The target is the phospholipid transport system transporter-binding protein from Kushneria.

Target sequence: METLLERKEVCLQAEAGTLRVTGFPDFDDAAELARAGVSWLESQSCAVTFDACGVHRISSAMLSVMLEWMRAAQRLSLSVDRIVLSERLHELIELADLSEVFPVESETC

Starting minibinder sequence: MSERYREILREMKEDILDYLRRVLSSDQYRRIREAFEEIRNDPRLQVAALYAVFRVVGEYGPENPEKLYDRIMKIIDEILGSR

Backbone model:
Amino acid sequence: METLLERKEVCLQAEAGTLRVTGFPDFDDAAELARAGVSWLESQSCAVTFDACGVHRISSAMLSVMLEWMRAAQRLSLSVDRIVLSERLHELIELADLSEVFPVESETC
Amino acid sequence: MSERYREILREMKEDILDYLRRVLSSDQYRRIREAFEEIRNDPRLQVAALYAVFRVVGEYGPENPEKLYDRIMKIIDEILGSR
């Protein structure tokens, strides 16, 4: 377990090809979370997983972060094998008509 | 459009506007809010605008509010001009 970014209410961690966010990301944190995750992705090869199960409060900031991570993975030719979302974040993606931006099967916690 | 879909759009808009109110000047925030008011009755334009703003906020942090504002308004103006 490696901590990539730690704030008062949000934490970004990496473990065995999985990028995990927990807590309550806000738009104040979005650009830093995006950059920290992209920096980690640049050290990966083959396949990664994005896990946002620990994000519970309704906020679209995590959507902003996930978009940047998906774009980076595509640029780096990484396979995004799994995207694990809280029920609320899954709703935001589906109802905002962004399912095509997330081409892998997303999972609800 | 379903009530759930309208609720989600409202929440996304309020989240981003609350953030922008805190990081931009009052005048800049007002201009962005007015732009969203112009499209309040067009869900497709609202989604396009929100998605564009979300991308800008993910690219530019709060440390450069003038750049953040300029990029947001450029995209919003393009969306409004496409009507």
């Amino acid at each position: 377990m490696e901590t990539l970014l730690e704030r008062k209410e949000v934490c970004l961690q990496a473990e065995a090809g999985t990028l995990r966010v927990t807590g309550f990301p806000d738009f104040d944190d979005a650009a830093e979370l995006a950059r920290a995750g992209v920096s980690w992705l640049e050290s990966q090869s083959c396949a990664v997983t994005f896990d946002a199960c620990g994000v519970h409060r309704i906020s679209s900031a995590m959507l902003s972060v996930m978009l940047e991570w998906m774009r980076a993975a595509q640029r780096l030719s990484l396979s995004v094998d799994r995207i694990v979302l809280s029920e609320r974040l899954h709703e935001l993606i589906e109802l905002a008509d962004l399912s095509e931006v997330f081409p892998v099967e997303s999972e609800t916690c | 459009m379903s009530e759930r879909y309208r609720e989600i759009l409202r929440e996304m808009k309020e989240d981003i506007l609350d953030y922008l109110r805190r990081v931009l000047s009052s005048d800049q925030y007002r201009r962005i809010r007015e732009a969203f008011e112009e499209i309040r009755n067009d869900p497709r334009l609202q989604v396009a605008a929100l998605y564009a703003v979300f991308r800008v906020v993910g690219e530019y942090g709060p440390e450069n509010p003038e750049k953040l504002y300029d990029r947001i308004m450029k995209i919003i103006d393009e969306i409004l001009g496409s009507r």

All the structures and binding outcomes here are computed, and none has been measured.

Our first trial is D15E. Engineered into the starting binder, this mutation is predicted to loosen binding. D15, on the binder's first helix, only grazes target F27, S59 and S60. Glutamate keeps the charge and adds a methylene, but the variant finds no reliable placement, so we cannot see where that extra length goes.

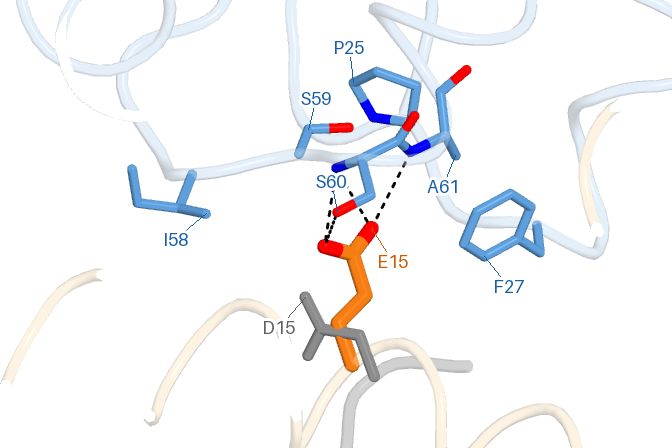
D15E beside target F27 and I58 to A61, with the old side chain in gray, the new one in orange and target residues in blue. Dashes in these pictures mark polar contacts in a single prediction; the text follows the consensus of the predictions, so the two can differ.

Next, our model suggests that Y19F enhances recognition of the target. Either ring, further along that first helix, rests against target F27 and D28, so the hydroxyl seems dispensable, and a less polar ring may be easier to bury there. Meanwhile, binder D15 gains a hydrogen bond to target S60, and binder G58 loses its backbone bond to target S64. This variant becomes the parent sequence.

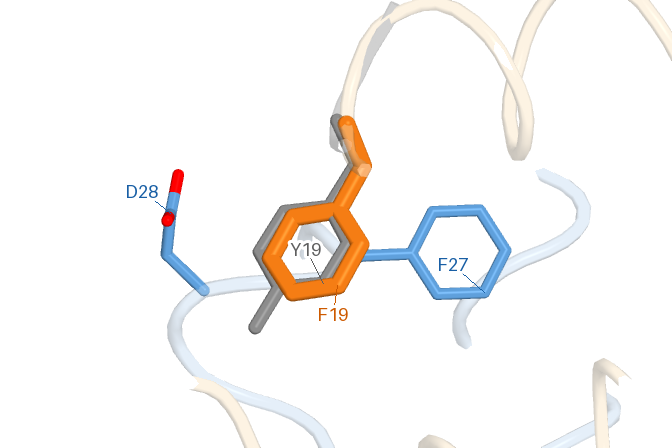
Y19F with target F27 and D28.

Variant F54Q behaves in the prediction as a severely compromised binder. F54, on the binder's third helix, lies against target F27, S60 and L63, and its backbone bonds to S64. With glutamine, no dependable complex emerges. This parent sequence presumably relies on the ring's nonpolar packing, and we keep it.

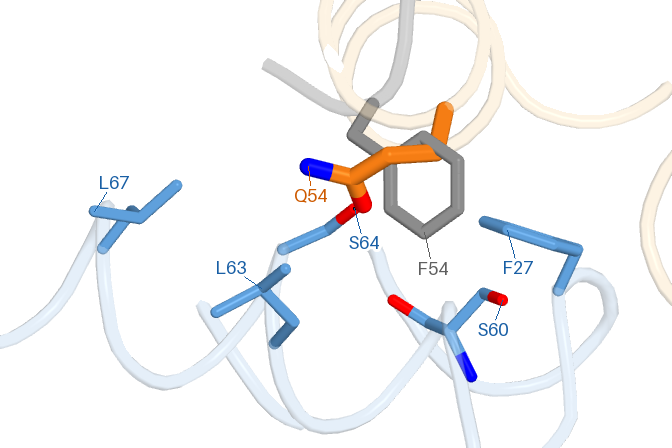
F54Q among target F27, S60, L63, S64 and L67.

Following E11F, predicted affinity stays about level with the parent sequence. The first helix gives up a salt bridge to target R88, and the new ring settles against target I58. Elsewhere, binder D15 meets target F27 and the bond from binder G58 to target S64 returns, while binder V47 leaves target A96. Gains and losses may simply cancel, and the mutation is not retained.

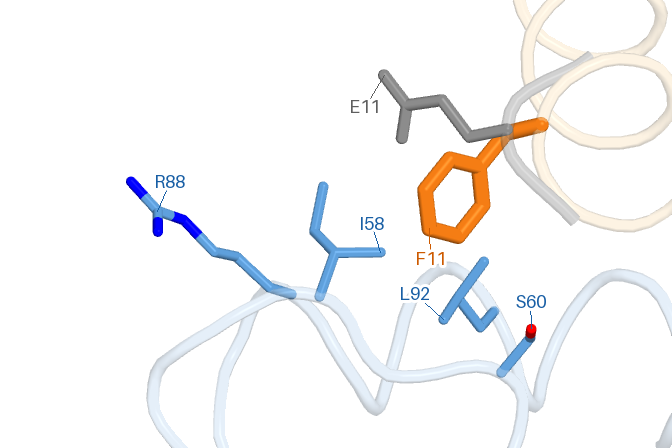
E11F with target I58, S60, R88 and L92.

Introducing R4E/F19D/F54E sharply lowers predicted affinity, and leaves no credible bound arrangement. In the parent sequence, R4 forms a salt bridge with target E91, while F19 and F54 both contact target F27. We have put acids near target E91 and D28 and removed both rings. Repulsion and lost packing are plausible causes, though we cannot apportion the blame.

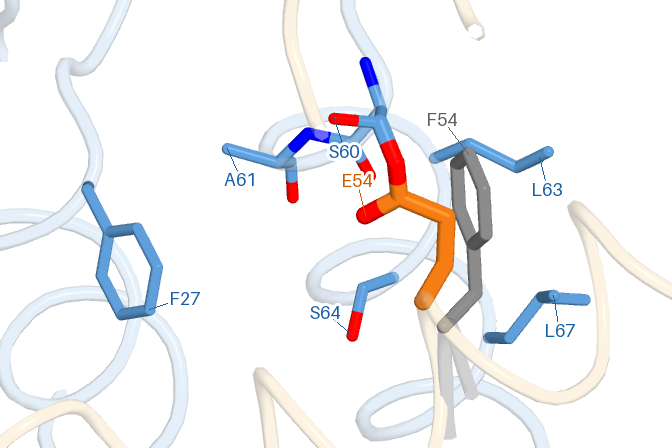
F54E with target F27, S60, A61, L63, S64 and L67.

With F19R/Y51L/V57W, affinity will probably fall a long way. Binder F19 and V57 normally touch target F27, and Y51, on the third helix, touches target L67 and L98. A charge and a bulky indole around F27 could disturb that packing, but the model cannot place this variant with confidence, and no mutation is isolated.

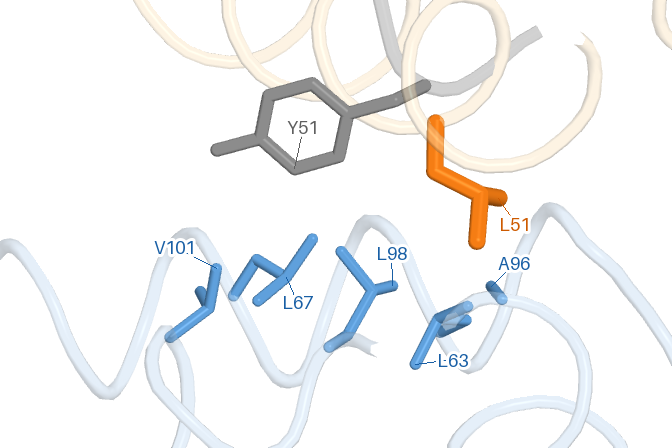
Y51L with target L63, L67, A96, L98 and V101.

Now we return to D15E. Engineered into the parent sequence that carries F19, it is predicted to loosen binding greatly. This time we have a structure. Aspartate hydrogen-bonds to target S60; glutamate does too, and also leans on that serine and bonds to its backbone. The contacts look richer, so they do not explain the loss.

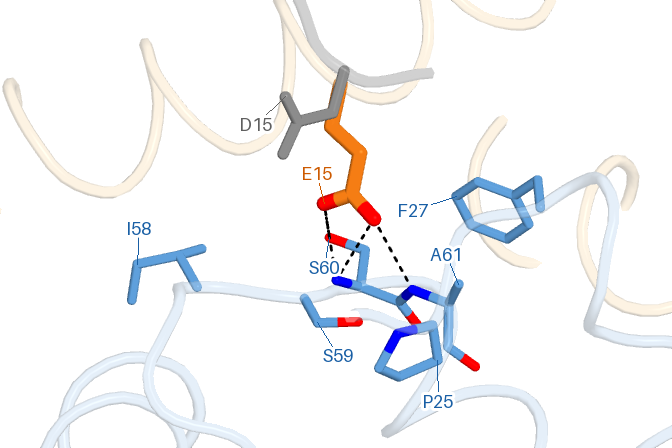
D15E beside target F27, I58, S59, S60 and A61.

Our model suggests that I16M/F19I/G61V strongly hinders recognition, with no trustworthy complex to inspect. Binder I16 and F19 both lie against target F27, while G61, in a binder loop, just brushes target A31. Reshaping the nonpolar contacts could spoil the fit, as could stiffening a loop by replacing its glycine.

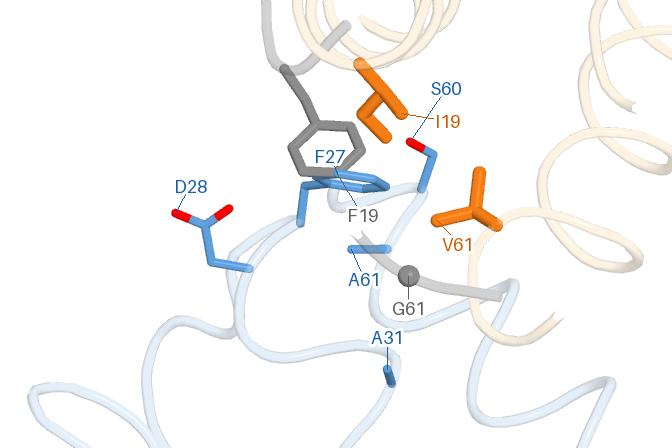
F19I and G61V with target F27, D28, A31, S60 and A61.

Variant L9V/I16F/Y60K is modelled as a much poorer binder. In the parent sequence, L9 reaches target L95, I16 contacts target F27, and Y60, on the third helix, only skims target A31 and R35. We shorten one side chain, enlarge another and bring a positive charge near an arginine. Any of these might matter, but the variant's position is too uncertain to tell.

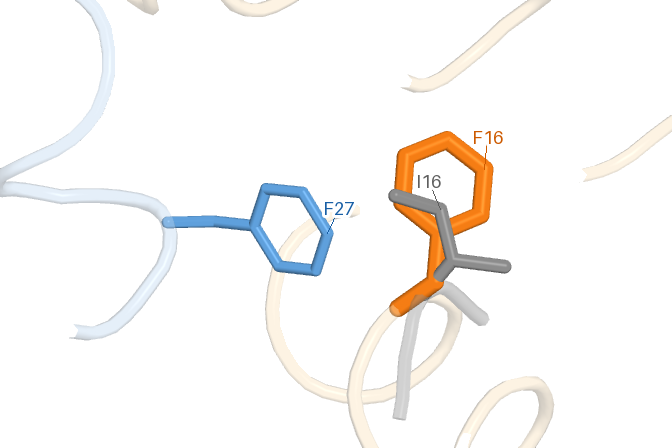
I16F with target F27.

Following D15E/I16A/Y69F, predicted affinity decreases relative to the parent sequence. E15 adds packing against target F27 and S60 and a bond to the S60 backbone, but A16 scarcely reaches the F27 ring that isoleucine covered. Position 69, on the binder's fourth helix, makes no lasting target contact with either ring. The lost isoleucine packing may contribute, though glutamate alone was already unfavorable.

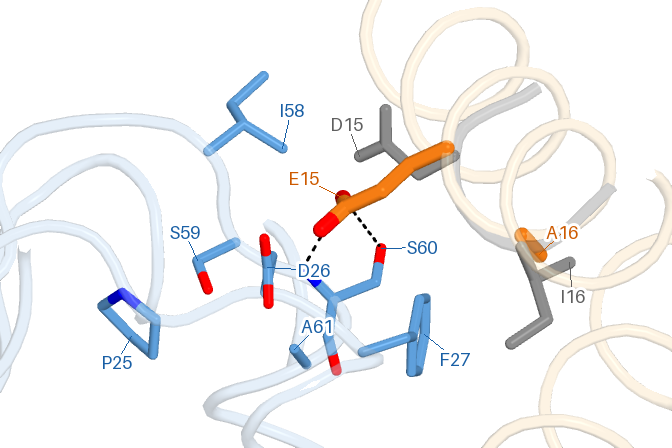
D15E and I16A with target P25 to F27 and I58 to A61.

Introducing D15E/V57I lowers predicted affinity considerably. E15 lies against target F27, S59 and S60, and bonds to S60 and to the backbone of S60 and A61. Position 57 touches target F27 as either valine or isoleucine. Binder F54 picks up target L98, while binder V47 loses target A96. Little here explains the drop, which resembles that of D15E alone.

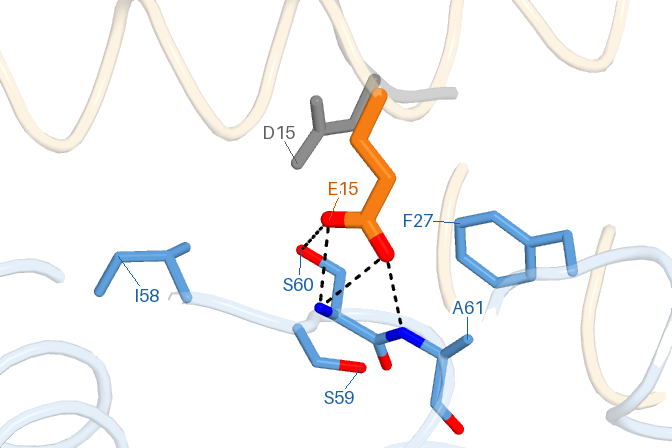
D15E with target F27 and I58 to A61.

With I16A by itself, affinity will probably fall steeply. Alanine leaves only a glancing contact with target F27, and neighboring binder D15 loses its hydrogen bond to target S60, although binder G58 regains its bond to target S64. We can infer that position 16 needs enough nonpolar bulk to reach the ring. Why the earlier triple mutant containing I16A suffers less is unclear.

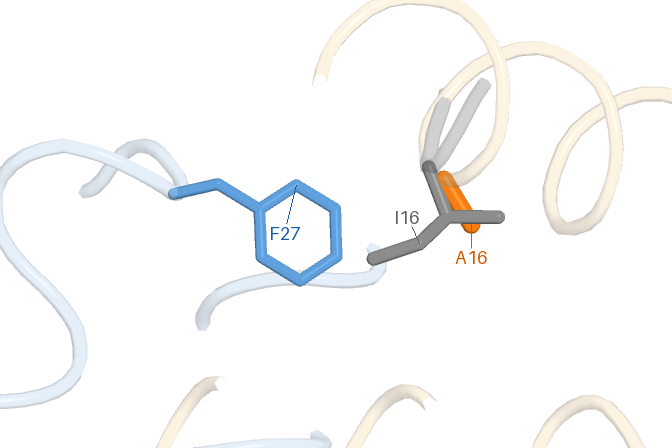
I16A with target F27.

Engineered into the parent sequence, Y5F/V57I is expected to loosen binding substantially. Y5, early in the first helix, rests on target L95, and V57 on target F27. Removing a hydroxyl and adding a methyl sound conservative, yet no convincing complex results, and we cannot say which mutation is responsible.

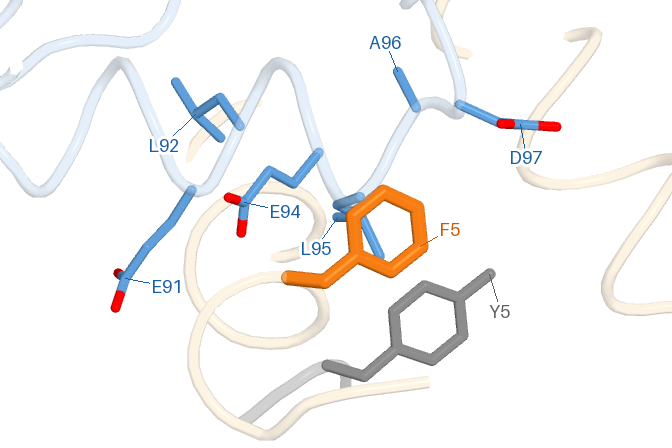
Y5F, with the variant laid onto the earlier design's pose, near target E91, L92 and E94 to D97.

Our model suggests that E11K hinders recognition. The salt bridge to target R88 disappears, and lysine finds no stable partner. Binder I8 also loses target E91, while binder Y51 gains target V101. Remember that phenylalanine gave up the same bridge at no clear cost. The difference may be that lysine offers no replacement packing and brings a like charge toward R88.

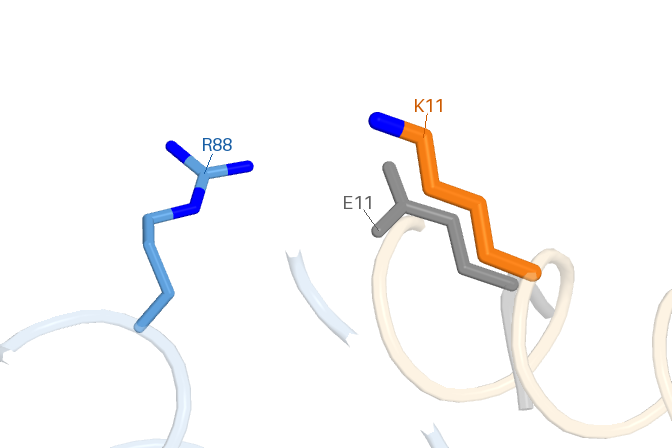
E11K with target R88.

Variant G58V behaves in the prediction as an improved binder. Glycine, on the third helix, makes only faint contact with target A30, A31, A34, S64 and E68. Valine reaches the target helix and packs against S64 and E68, plausibly filling unused space. The gain comes even though binder F54 loses target L63 and its backbone bond to S64, and binder V47 loses target A96. We carry G58V into the parent sequence.

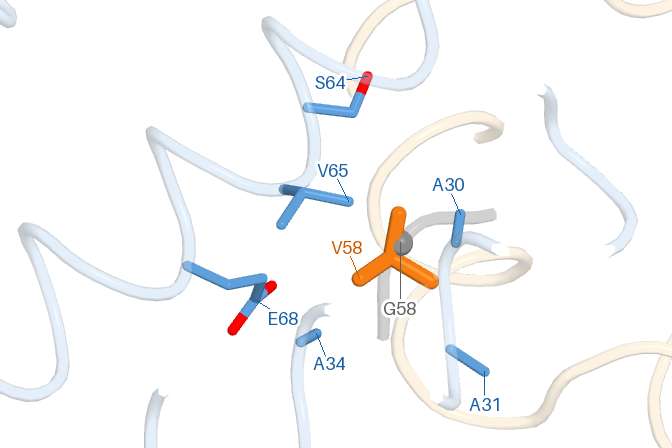
G58V among target A30, A31, A34, S64, V65 and E68.

Following D15E/F54Q, predicted affinity increases over this new parent sequence. Where D15 merely touched target F27, E15 also packs against S59 and S60, bonding to S60 and the backbone of S60 and A61. Q54 keeps the ring's contact with target F27 and makes side-chain hydrogen bonds with S60 and S64. Binder V47 and Y51 both gain target A96.

Each mutation alone was unfavorable earlier, so what has changed? The two may cooperate around target S60. Or V58, which had already loosened the contacts of F54, may have made a polar residue worthwhile there. Neither is tested alone alongside V58, so we cannot decide. Both join the parent sequence.

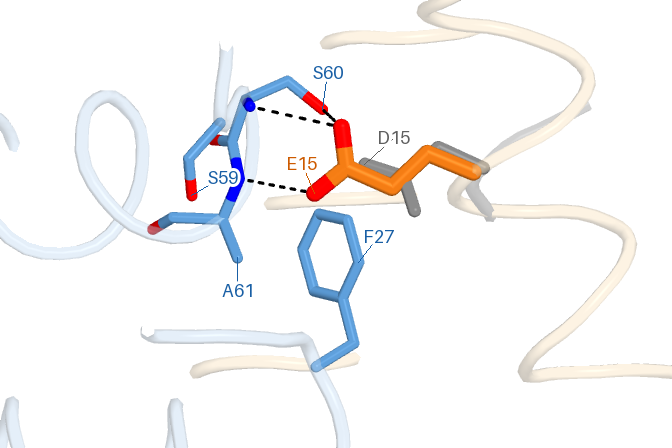
D15E with target F27, S59, S60 and A61.

Introducing L9F/E15Q/Y51L raises predicted affinity. F9 packs against target L95, which leucine hardly reaches in this parent sequence. Q15 trades the contacts of glutamate for hydrogen bonds to the backbone of target I58 and S60; an amide can donate as well as accept, with no charge to bury. L51 only grazes target L63, A96 and L98, where tyrosine packed against these and L67. Binder E11 also gains target I58. The credit belongs to the set, and we keep all three.

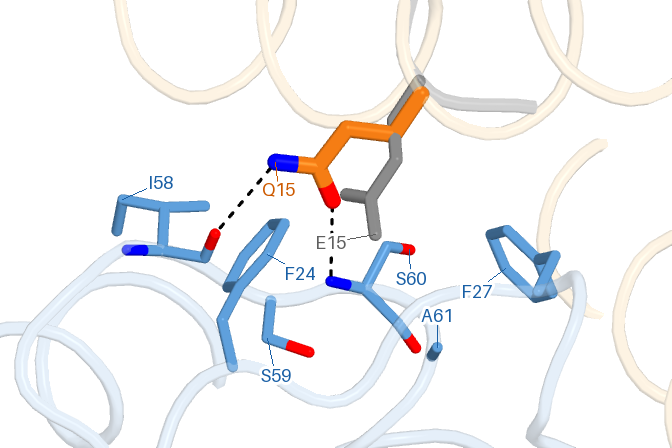
E15Q with target F24, F27 and I58 to A61.

That gives us the best design overall, carrying L9F/D15Q/Y19F/Y51L/F54Q/G58V. Its interface is modelled with confidence, and it is predicted to bind far better than the starting design.

Final sequence: MSERYREIFREMKEQILDFLRRVLSSDQYRRIREAFEEIRNDPRLQVAALLAVQRVVVEYGPENPEKLYDRIMKIIDEILGSR

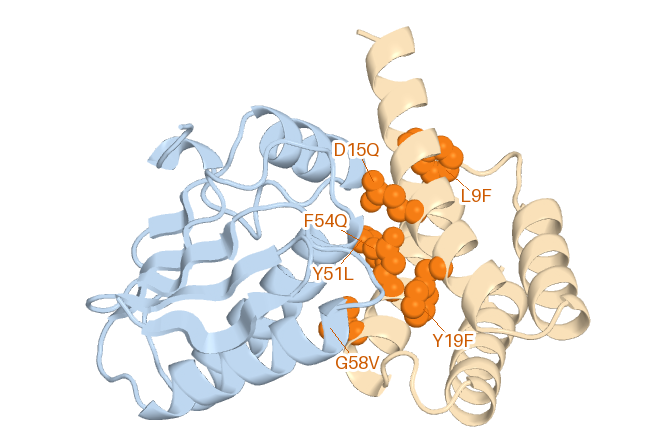
The whole final complex, with the target in pale blue, the binder in pale orange and side chains that differ from the start as orange spheres.

So what does this target want? The predictions favor nonpolar cover for target F27, supplied by binder I16, F19 and V57, with phenylalanine preferred to tyrosine at 19. They favor a second nonpolar patch, where binder Y5, I8, F9 and M12 cover target L92 and L95, with V47 reaching target A96. At binder position 58, they prefer valine to glycine against target S64.

Between the patches, the favored design uses amides: binder Q15 for the backbone of target I58 and S60, and Q54 for target S60 and S64. That preference depends on context, since glutamine at 54 succeeds only with V58 and a longer side chain at 15. Around the rim, binder R4, R22 and R55 pair with target E91, D28 and E68, although only R4 is ever mutated, and never alone.

The predictions argue against shrinking binder I16 to alanine, putting lysine at 11 near target R88, and changing 15 or 54 in isolation while 58 is glycine. Combinations that put a charge at 19 or enlarge V57 also fare badly, though those effects are never isolated. And extra hydrogen bonds in a model do not by themselves mean better predicted binding.